# Editing a minibinder against HisIE

The target is the bacterial histidine biosynthesis bifunctional protein HisIE, possibly just one domain of it: MPTIVIDDRTKQVLMMAYVNEESFNLSLKTRQTWFWSRSRKELWHKGATSGNTQQIVSIDIDCDEDTLLMKVIPAGPACHTGHTSCFYRTILPVANEEE

The starting design is a 68-residue minibinder: SEDIDEFAEQFFDRLYRRFPDIDTDELPAEFANRFIEEAEARGVDYEDALRRLAKGWDKFVERREAQS

Co-folded model of the target and the binder:
């Protein structure tokens, strides 16, 4: 099933790829995007090697189209703390942070 | 309608001519967002542009797989 991945913050399309039953179940279990490589016939964990994983916020399906829509928060190459920036330490703490 | 359907087919035909080794497992952000921008310029709203992107890419991949 073709799948569109959208950055939930910017609303920009990040990529398209294919999902099958196995990759869909892995995406649900990990809350990170997993795809199916049709050319290699294998599962594909987006960003597993680079650290640029995509944390799933929501998954929608279009009932008129056989298409999934995944809204995600992408991790940056240097973001290992759950922040969306390469800067990992705050000089002045952010007050009243939203959940 | 026919004009937007011709656009979608032509977009992916142009993409393949420029990048004949493009990976059919993943459509990168640059090409996906360019498709959306060009569809919106033709009067297609964002939600319809997303549907046409997915359908156009899937048809293109199916054609490529049928030729191999």
């Amino acid at each position: 099933m073709p799948t569109i991945v959208i950055d939930d913050r910017t609303k920009q399309v990040l990529m398209m790829a294919y999902v099958n039953e196995e990759s869909f179940n892995l995406s649900l279990k990990t809350r990170q995007t997993w795809f199916w490589s049709r050319s290699r016939k294998e599962l594909w964990h987006k960003g597993a090697t680079s650290g640029n994983t995509q944390q799933i916020v929501s998954i929608d399906i279009d009932c008129d189209e056989d298409t999934l829509l995944m809204k995600v928060i992408p991790a940056g190459p240097a973001c290992h703390t759950g922040h969306t920036s390469c800067f990992y330490r705050t000089i002045l703490p952010v007050a009243n942070e939203e959940e | 309608s026919e004009d937007i359907d011709e656009f979608a087919e032509q977009f992916f035909d142009r993409l393949y001519r420029r990048f004949p080794d493009i990976d059919t497992d993943e459509l990168p952000a640059e090409f996906a967002n360019r498709f959306i921008e060009e569809a919106e310029a033709r009067g297609v709203d964002y939600e319809d542009a997303l549907r046409r992107l997915a359908k156009g890419w899937d048809k293109f991949v199916e054609r490529r797989e049928a030729q191999s």

The site includes target strand residues P2, I4, I6, L14 to Y18, S37 and W44, along with loop residues such as K11, V13, R38, S39 and K46. The binder meets it with helices 2 and 3 and the loop before helix 2.

Nothing here is measured: all structures and outcomes come from computation. Each step edits the binder's parent sequence, meaning the best design so far, and is compared with it.

## Step 1: E26D/R51Q/E65Q

Problem: What happens when loop residue 26 is shortened and two charges leave helix 3?

Solution: Predicted affinity falls sharply. Binder E26 rests against target M15 and W44 and forms a salt bridge with target K46, whereas the shorter D26 only grazes M15. Q51 settles against target D62, but Q65 gives up the salt bridge to target R38. The binder shifts, losing hydrogen bonds to target L14 and Y18. The edits are discarded.

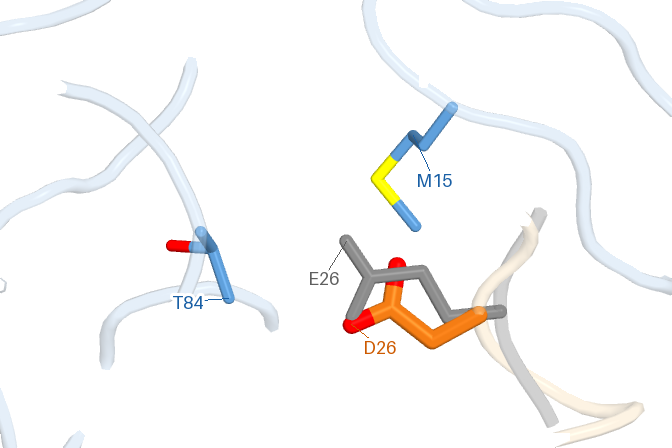
E26D near target M15 and T84, with the old binder overlaid on the new pose, the old side chain gray, the new one orange and target residues blue. Only one of the repeated predictions is pictured each time, with dashes for its possible hydrogen bonds; a bond that most other predictions lack is treated as absent in the text.

## Step 2: E26Q/L53N/A54E

Problem: How does the binder fare with a loop amide and two polar replacements in helix 3?

Solution: It comes out far behind in the prediction, with no reliable placement. In the parent sequence, L53 lies against target M16, and A54 against target I4 and T67. Polar groups plausibly suit this largely greasy surface poorly, though the change at 26 may also contribute.

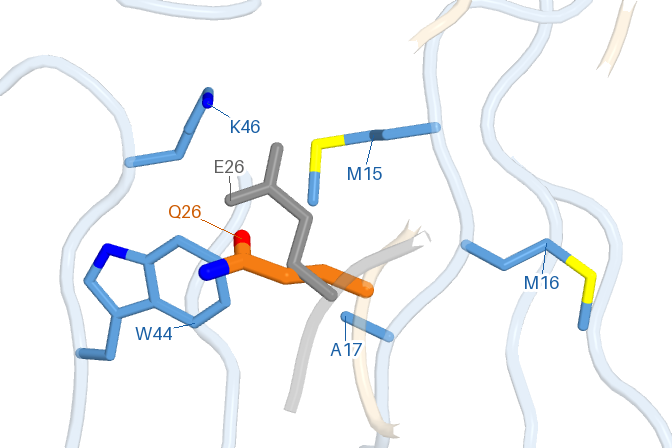
E26Q overlaid on the earlier pose, near target M15, W44 and K46.

## Step 3: L27V/L53V

Problem: Can valine replace leucine in both the loop and helix 3?

Solution: The variant ranks lower. Both valines still touch target M16, and residue 27 keeps its backbone hydrogen bond there. Helix 3 gains contact with target P2 and A17, but binder A32 and N33 let go of target V13. Shorter side chains may seat the helices differently.

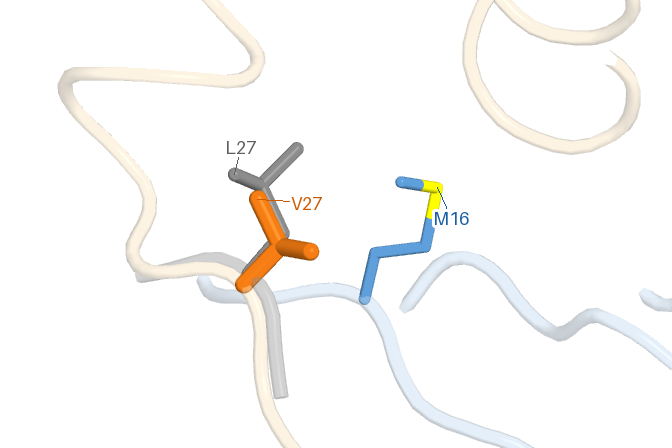
L27V beside target M16.

## Step 4: A29V/L53Q/A54R

Problem: What follows from enlarging two helical alanines and making residue 53 polar?

Solution: The modelled interface deteriorates badly, and no trustworthy pose emerges. Binder A29 normally nestles against target L14, their backbones hydrogen-bonded. Valine could crowd that approach, while glutamine and arginine bring polar groups toward target M16 and I4. These causes cannot be separated.

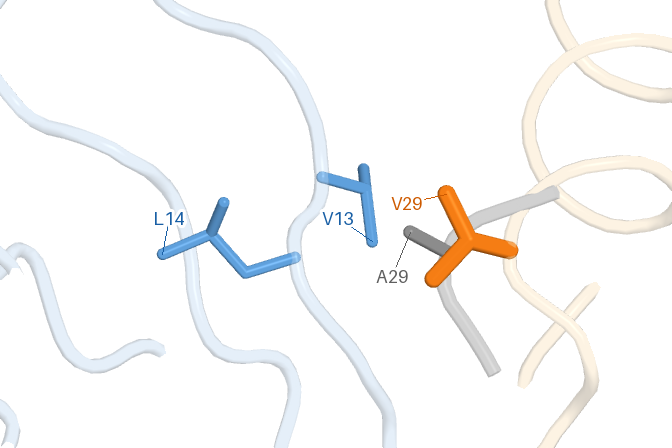
A29V overlaid on the earlier pose, near target V13 and L14.

## Step 5: N33H/L50A/R51Y

Problem: What is the effect of histidine in helix 2, with bulk moved from 50 to 51 in helix 3?

Solution: Together the edits are expected to hurt greatly. H33 preserves the hydrogen bond to target V13's backbone, and Y51 reaches target D62, T67 and L69. However, A50 touches only target I4 where leucine also covered I6, and binder A29 loses its backbone bond to target L14. New contacts apparently fail to compensate.

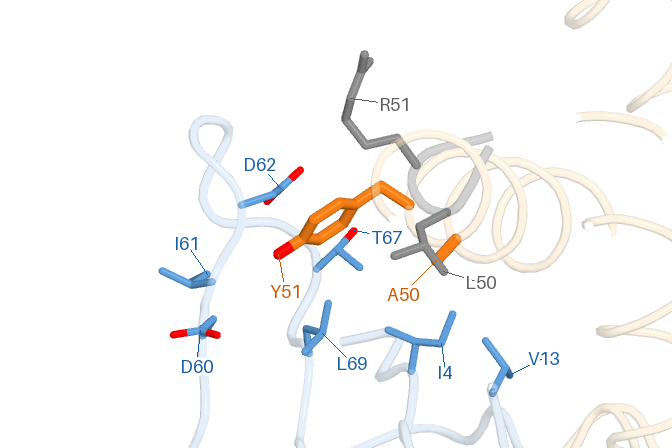
R51Y and L50A near target I4, D62, T67 and L69.

## Step 6: E26M/L50H

Problem: How do methionine in the loop and histidine in helix 3 compare with the parent sequence?

Solution: Predicted affinity holds about level, so the parent sequence stays. M26 keeps contact with target M15 but not W44 or K46, and H50 still covers target I4 and I6. Hydrogen bonds to target L14 and K11 disappear, perhaps offset by binder K55 pairing with target D62 and binder W57 spreading onto target A17 and Y18.

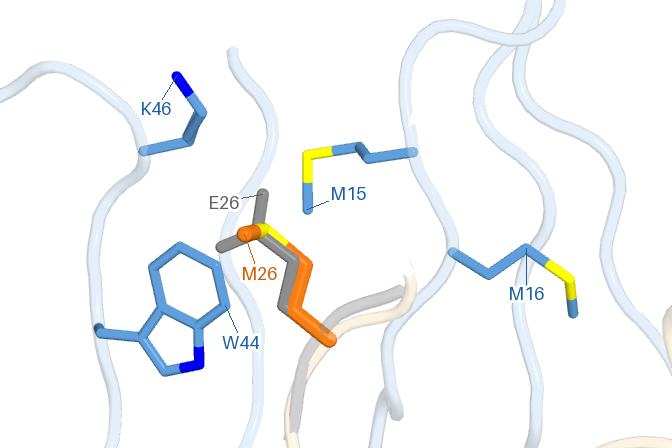
E26M near target M15, W44 and K46.

## Step 7: E26N/Y46K/E65D

Problem: What do a short loop amide, plus lysine and aspartate in helix 3, do?

Solution: This variant ranks far lower. The new binder lysine bonds to target K11's backbone as tyrosine did, and D65 retains the salt bridge to target R38. N26, however, merely brushes target M15 and W44, and the backbone bond to target L14 goes. As in step 1, a short polar residue at 26 is a suspect.

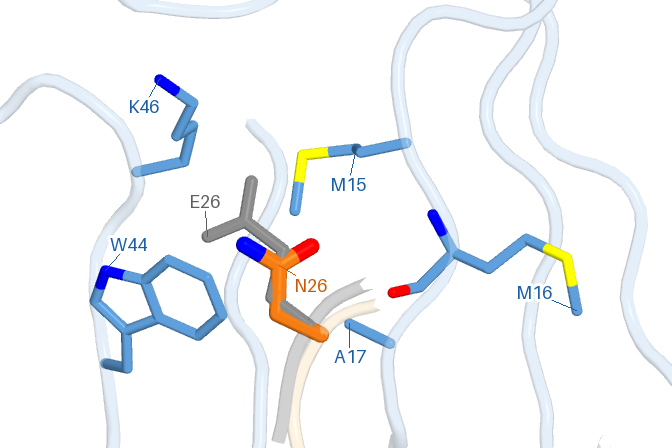
E26N near target M15, W44 and K46.

## Step 8: W57I/V61Y

Problem: Can helix 3 trade an aromatic ring at 57 for one at 61?

Solution: Predicted affinity drops steeply. I57 still meets target M16, but with less surface to offer than tryptophan. Y61 leans on target R38, whereas valine lay against target Y18. R38 also switches its salt bridge from binder E65 to binder D25, so the new ring may disturb this edge.

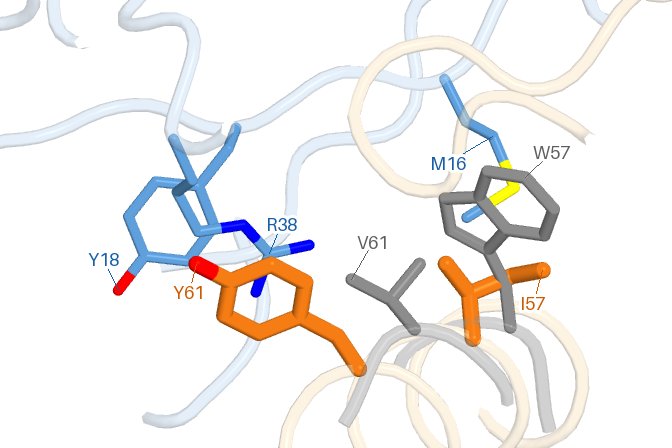
V61Y and W57I near target M16, Y18 and R38.

## Step 9: I22L/S68Q

Problem: What comes of swapping a loop isoleucine for its isomer and lengthening the terminal residue?

Solution: The modelled interface improves, and I22L/S68Q enters the parent sequence. Neither position holds a lasting target contact, before or after. Elsewhere, binder D25 gains a salt bridge to target R40, and binder W57 extends onto target A17 and Y18. Any effect is presumably indirect, perhaps through loop shape.

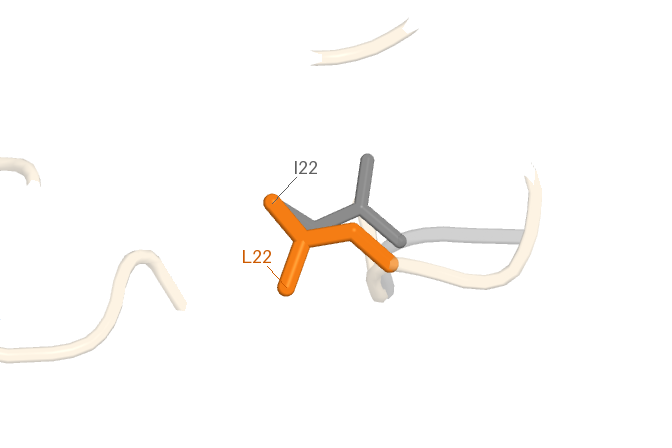
I22L, with no target residue near enough to draw.

## Step 10: D5R/D23S/D58H

Problem: What happens when aspartates in helix 1, the loop and helix 3 are all replaced?

Solution: The variant comes out ahead in the prediction, and all three edits are carried forward. Positions 5 and 23 remain off the interface. Like the aspartate before it, H58 touches target P2 and Y18 and hydrogen-bonds to Y18. Binder D25 loses its bridge to target R40 but fits against target S39. These contacts do not clearly explain the gain.

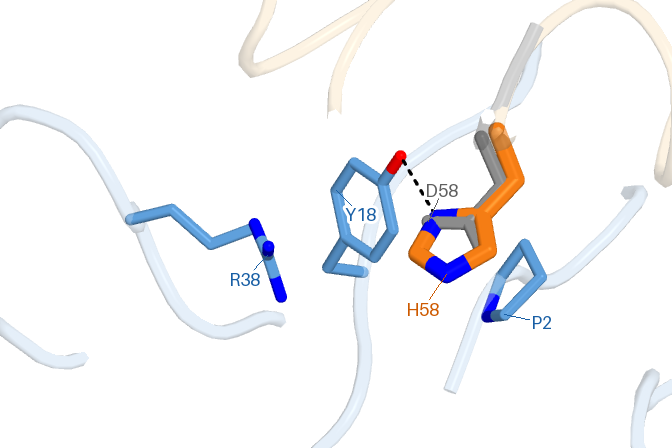
D58H near target P2, Y18 and R38.

## Step 11: H58R/E65S

Problem: How does helix 3 respond to a long cation at 58 and a small hydroxyl at 65?

Solution: Predicted affinity falls a long way. R58 keeps target P2 but loses both packing and hydrogen bonding with target Y18. S65 is too short and uncharged to bridge to target R38. Either loss could matter, as could added positive charge near that arginine.

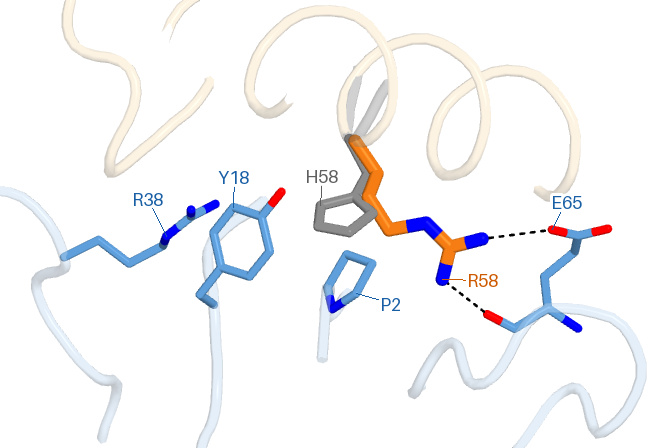
H58R near target P2, Y18 and R38.

## Step 12: A29N/A32G

Problem: What if one alanine in helix 2 grows and another shrinks?

Solution: The pair is expected to hurt. N29 still touches target L14, but without the backbone hydrogen bond. G32 lacks the methyl group that met target V13, and glycine also tends to destabilize helices. Binder L50 leaves target I6, and new contacts elsewhere do not appear to make up the difference.

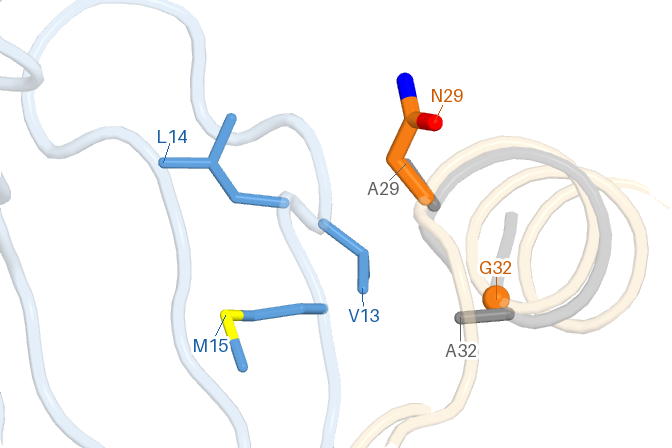
A29N and A32G beside target V13, L14 and M15.

## Step 13: R14D/E62N

Problem: What results from a charge reversal in helix 1 and an acid-to-amide change in helix 3?

Solution: The ranking is essentially unchanged, and neither edit is kept. Binder position 14 stays clear of the target. N62 hydrogen-bonds to target R38, which glutamate only skimmed, while binder D25 loses packing with target S39. An extra, probably exposed, hydrogen bond need not improve a design.

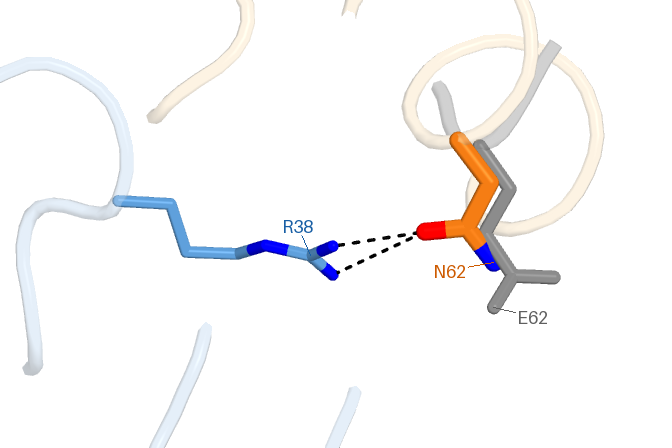
E62N beside target R38.

## Step 14: E26K/L27R

Problem: How does the loop take two adjacent positive charges?

Solution: The design lands far behind in the prediction. K26 holds no stable contact, plausibly repelled by target K46. R27 scarcely reaches target M16 and loses leucine's backbone bond to it. Neighbouring binder D25 also surrenders hydrogen bonds to target S37 and R38, so the disruption spreads along the loop.

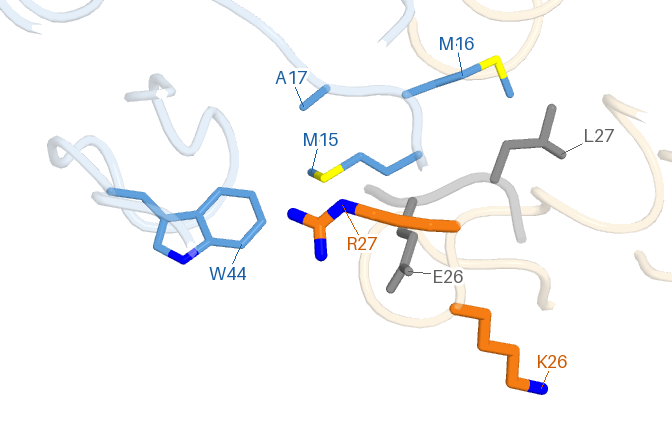
E26K and L27R near target M15, M16 and W44, with the old binder overlaid on the new pose.

## Step 15: E26L/H58D

Problem: What does leucine in the loop do alongside a return to aspartate in helix 3?

Solution: Predicted affinity stays about the same, as does the parent sequence. L26 lies against target M15 and W44 without any salt bridge, and D58 reproduces histidine's contacts with target P2 and Y18. Together with step 6, this suggests that nonpolar packing at 26 can stand in for glutamate's charge.

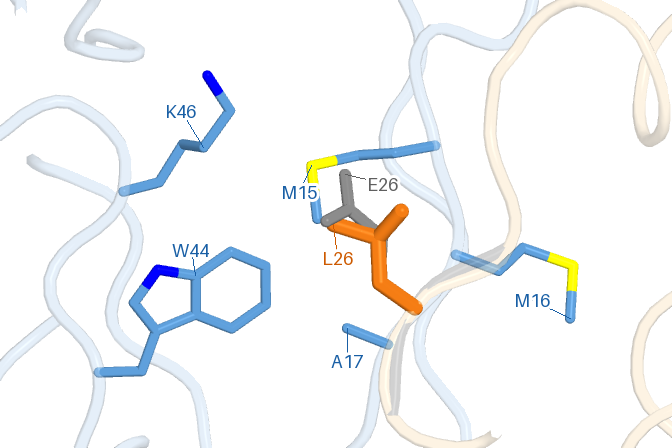
E26L near target M15, W44 and K46.

## Step 16: N33M/L50E

Problem: What if residue 33 in helix 2 turns nonpolar and residue 50 in helix 3 turns acidic?

Solution: The modelled interface deteriorates. M33 still meets target V13, but its side chain cannot donate asparagine's hydrogen bond to that backbone. E50 makes only glancing contact with target I4 and I6, probably because a carboxylate prefers water to a hydrocarbon patch.

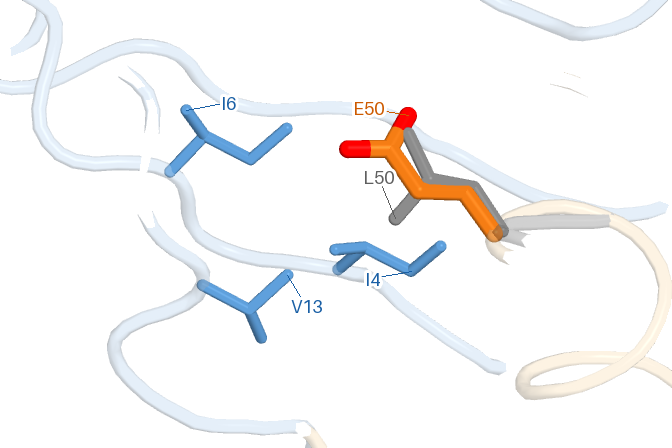
L50E near target I4, I6 and V13, with the old binder overlaid on the new pose.

## Step 17: D25E/L50F/E65M

Problem: How does a longer loop acid combine with phenylalanine and methionine in helix 3?

Solution: The variant ranks much lower. E25 preserves the hydrogen bonds to target S37, R38 and S39, and F50 adds target V13 to I4 and I6. M65 forfeits its salt bridge, although binder E62 now pairs with target R38. Binder E26 loses target W44, and binder A29 its backbone bond to target L14, suggesting that added bulk unsettles the fit.

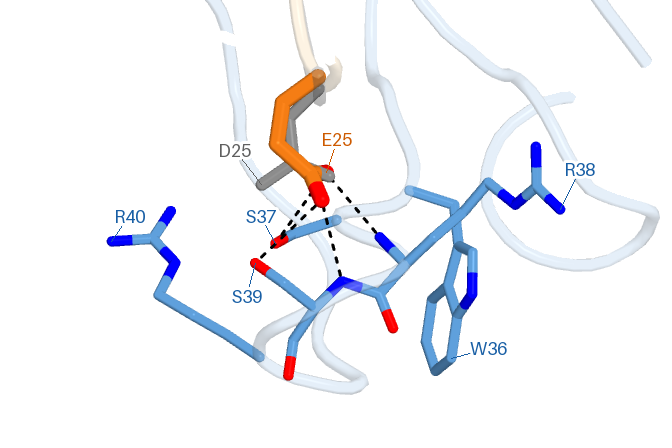
D25E near target S37, R38 and S39.

## What this target asks of a binder

The best design carries D5R/I22L/D23S/D58H/S68Q and ranks far above the start, with a confidently predicted interface: SEDIREFAEQFFDRLYRRFPDLSTDELPAEFANRFIEEAEARGVDYEDALRRLAKGWHKFVERREAQQ

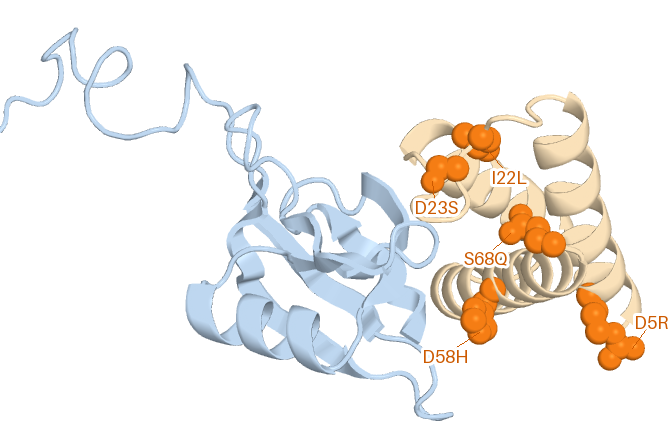
The final complex, with the target pale blue, the binder pale orange and side chains differing from the start as orange spheres.

Every step combines edits, so preferences at single positions are inferences. Both gains preserve the central contacts and mostly change residues outside the interface.

In the binder's loop, the predictions favor D25 hydrogen-bonding to target S37 through S39, and glutamate, leucine or methionine at 26 against target M15. Binder L27 and A29 pair with the backbones of target M16 and L14. In helix 2, small A32 and hydrogen-bonding N33 suit target V13.

In helix 3, they favor binder L50 over target I4 and I6, with histidine tolerated, and L53, A54 and W57 over the patch around target I4 and M16. Histidine or aspartate at 58 hydrogen-bonds to target Y18, with binder V61 alongside. Binder E65 pairs with target R38, and every variant replacing it ranks far lower, even one keeping the salt bridge.

The predictions argue against short polar residues at 26, positive charges at 26 and 27, larger side chains at 29, and charged or amide groups facing the hydrophobic strands from 50, 53 and 54.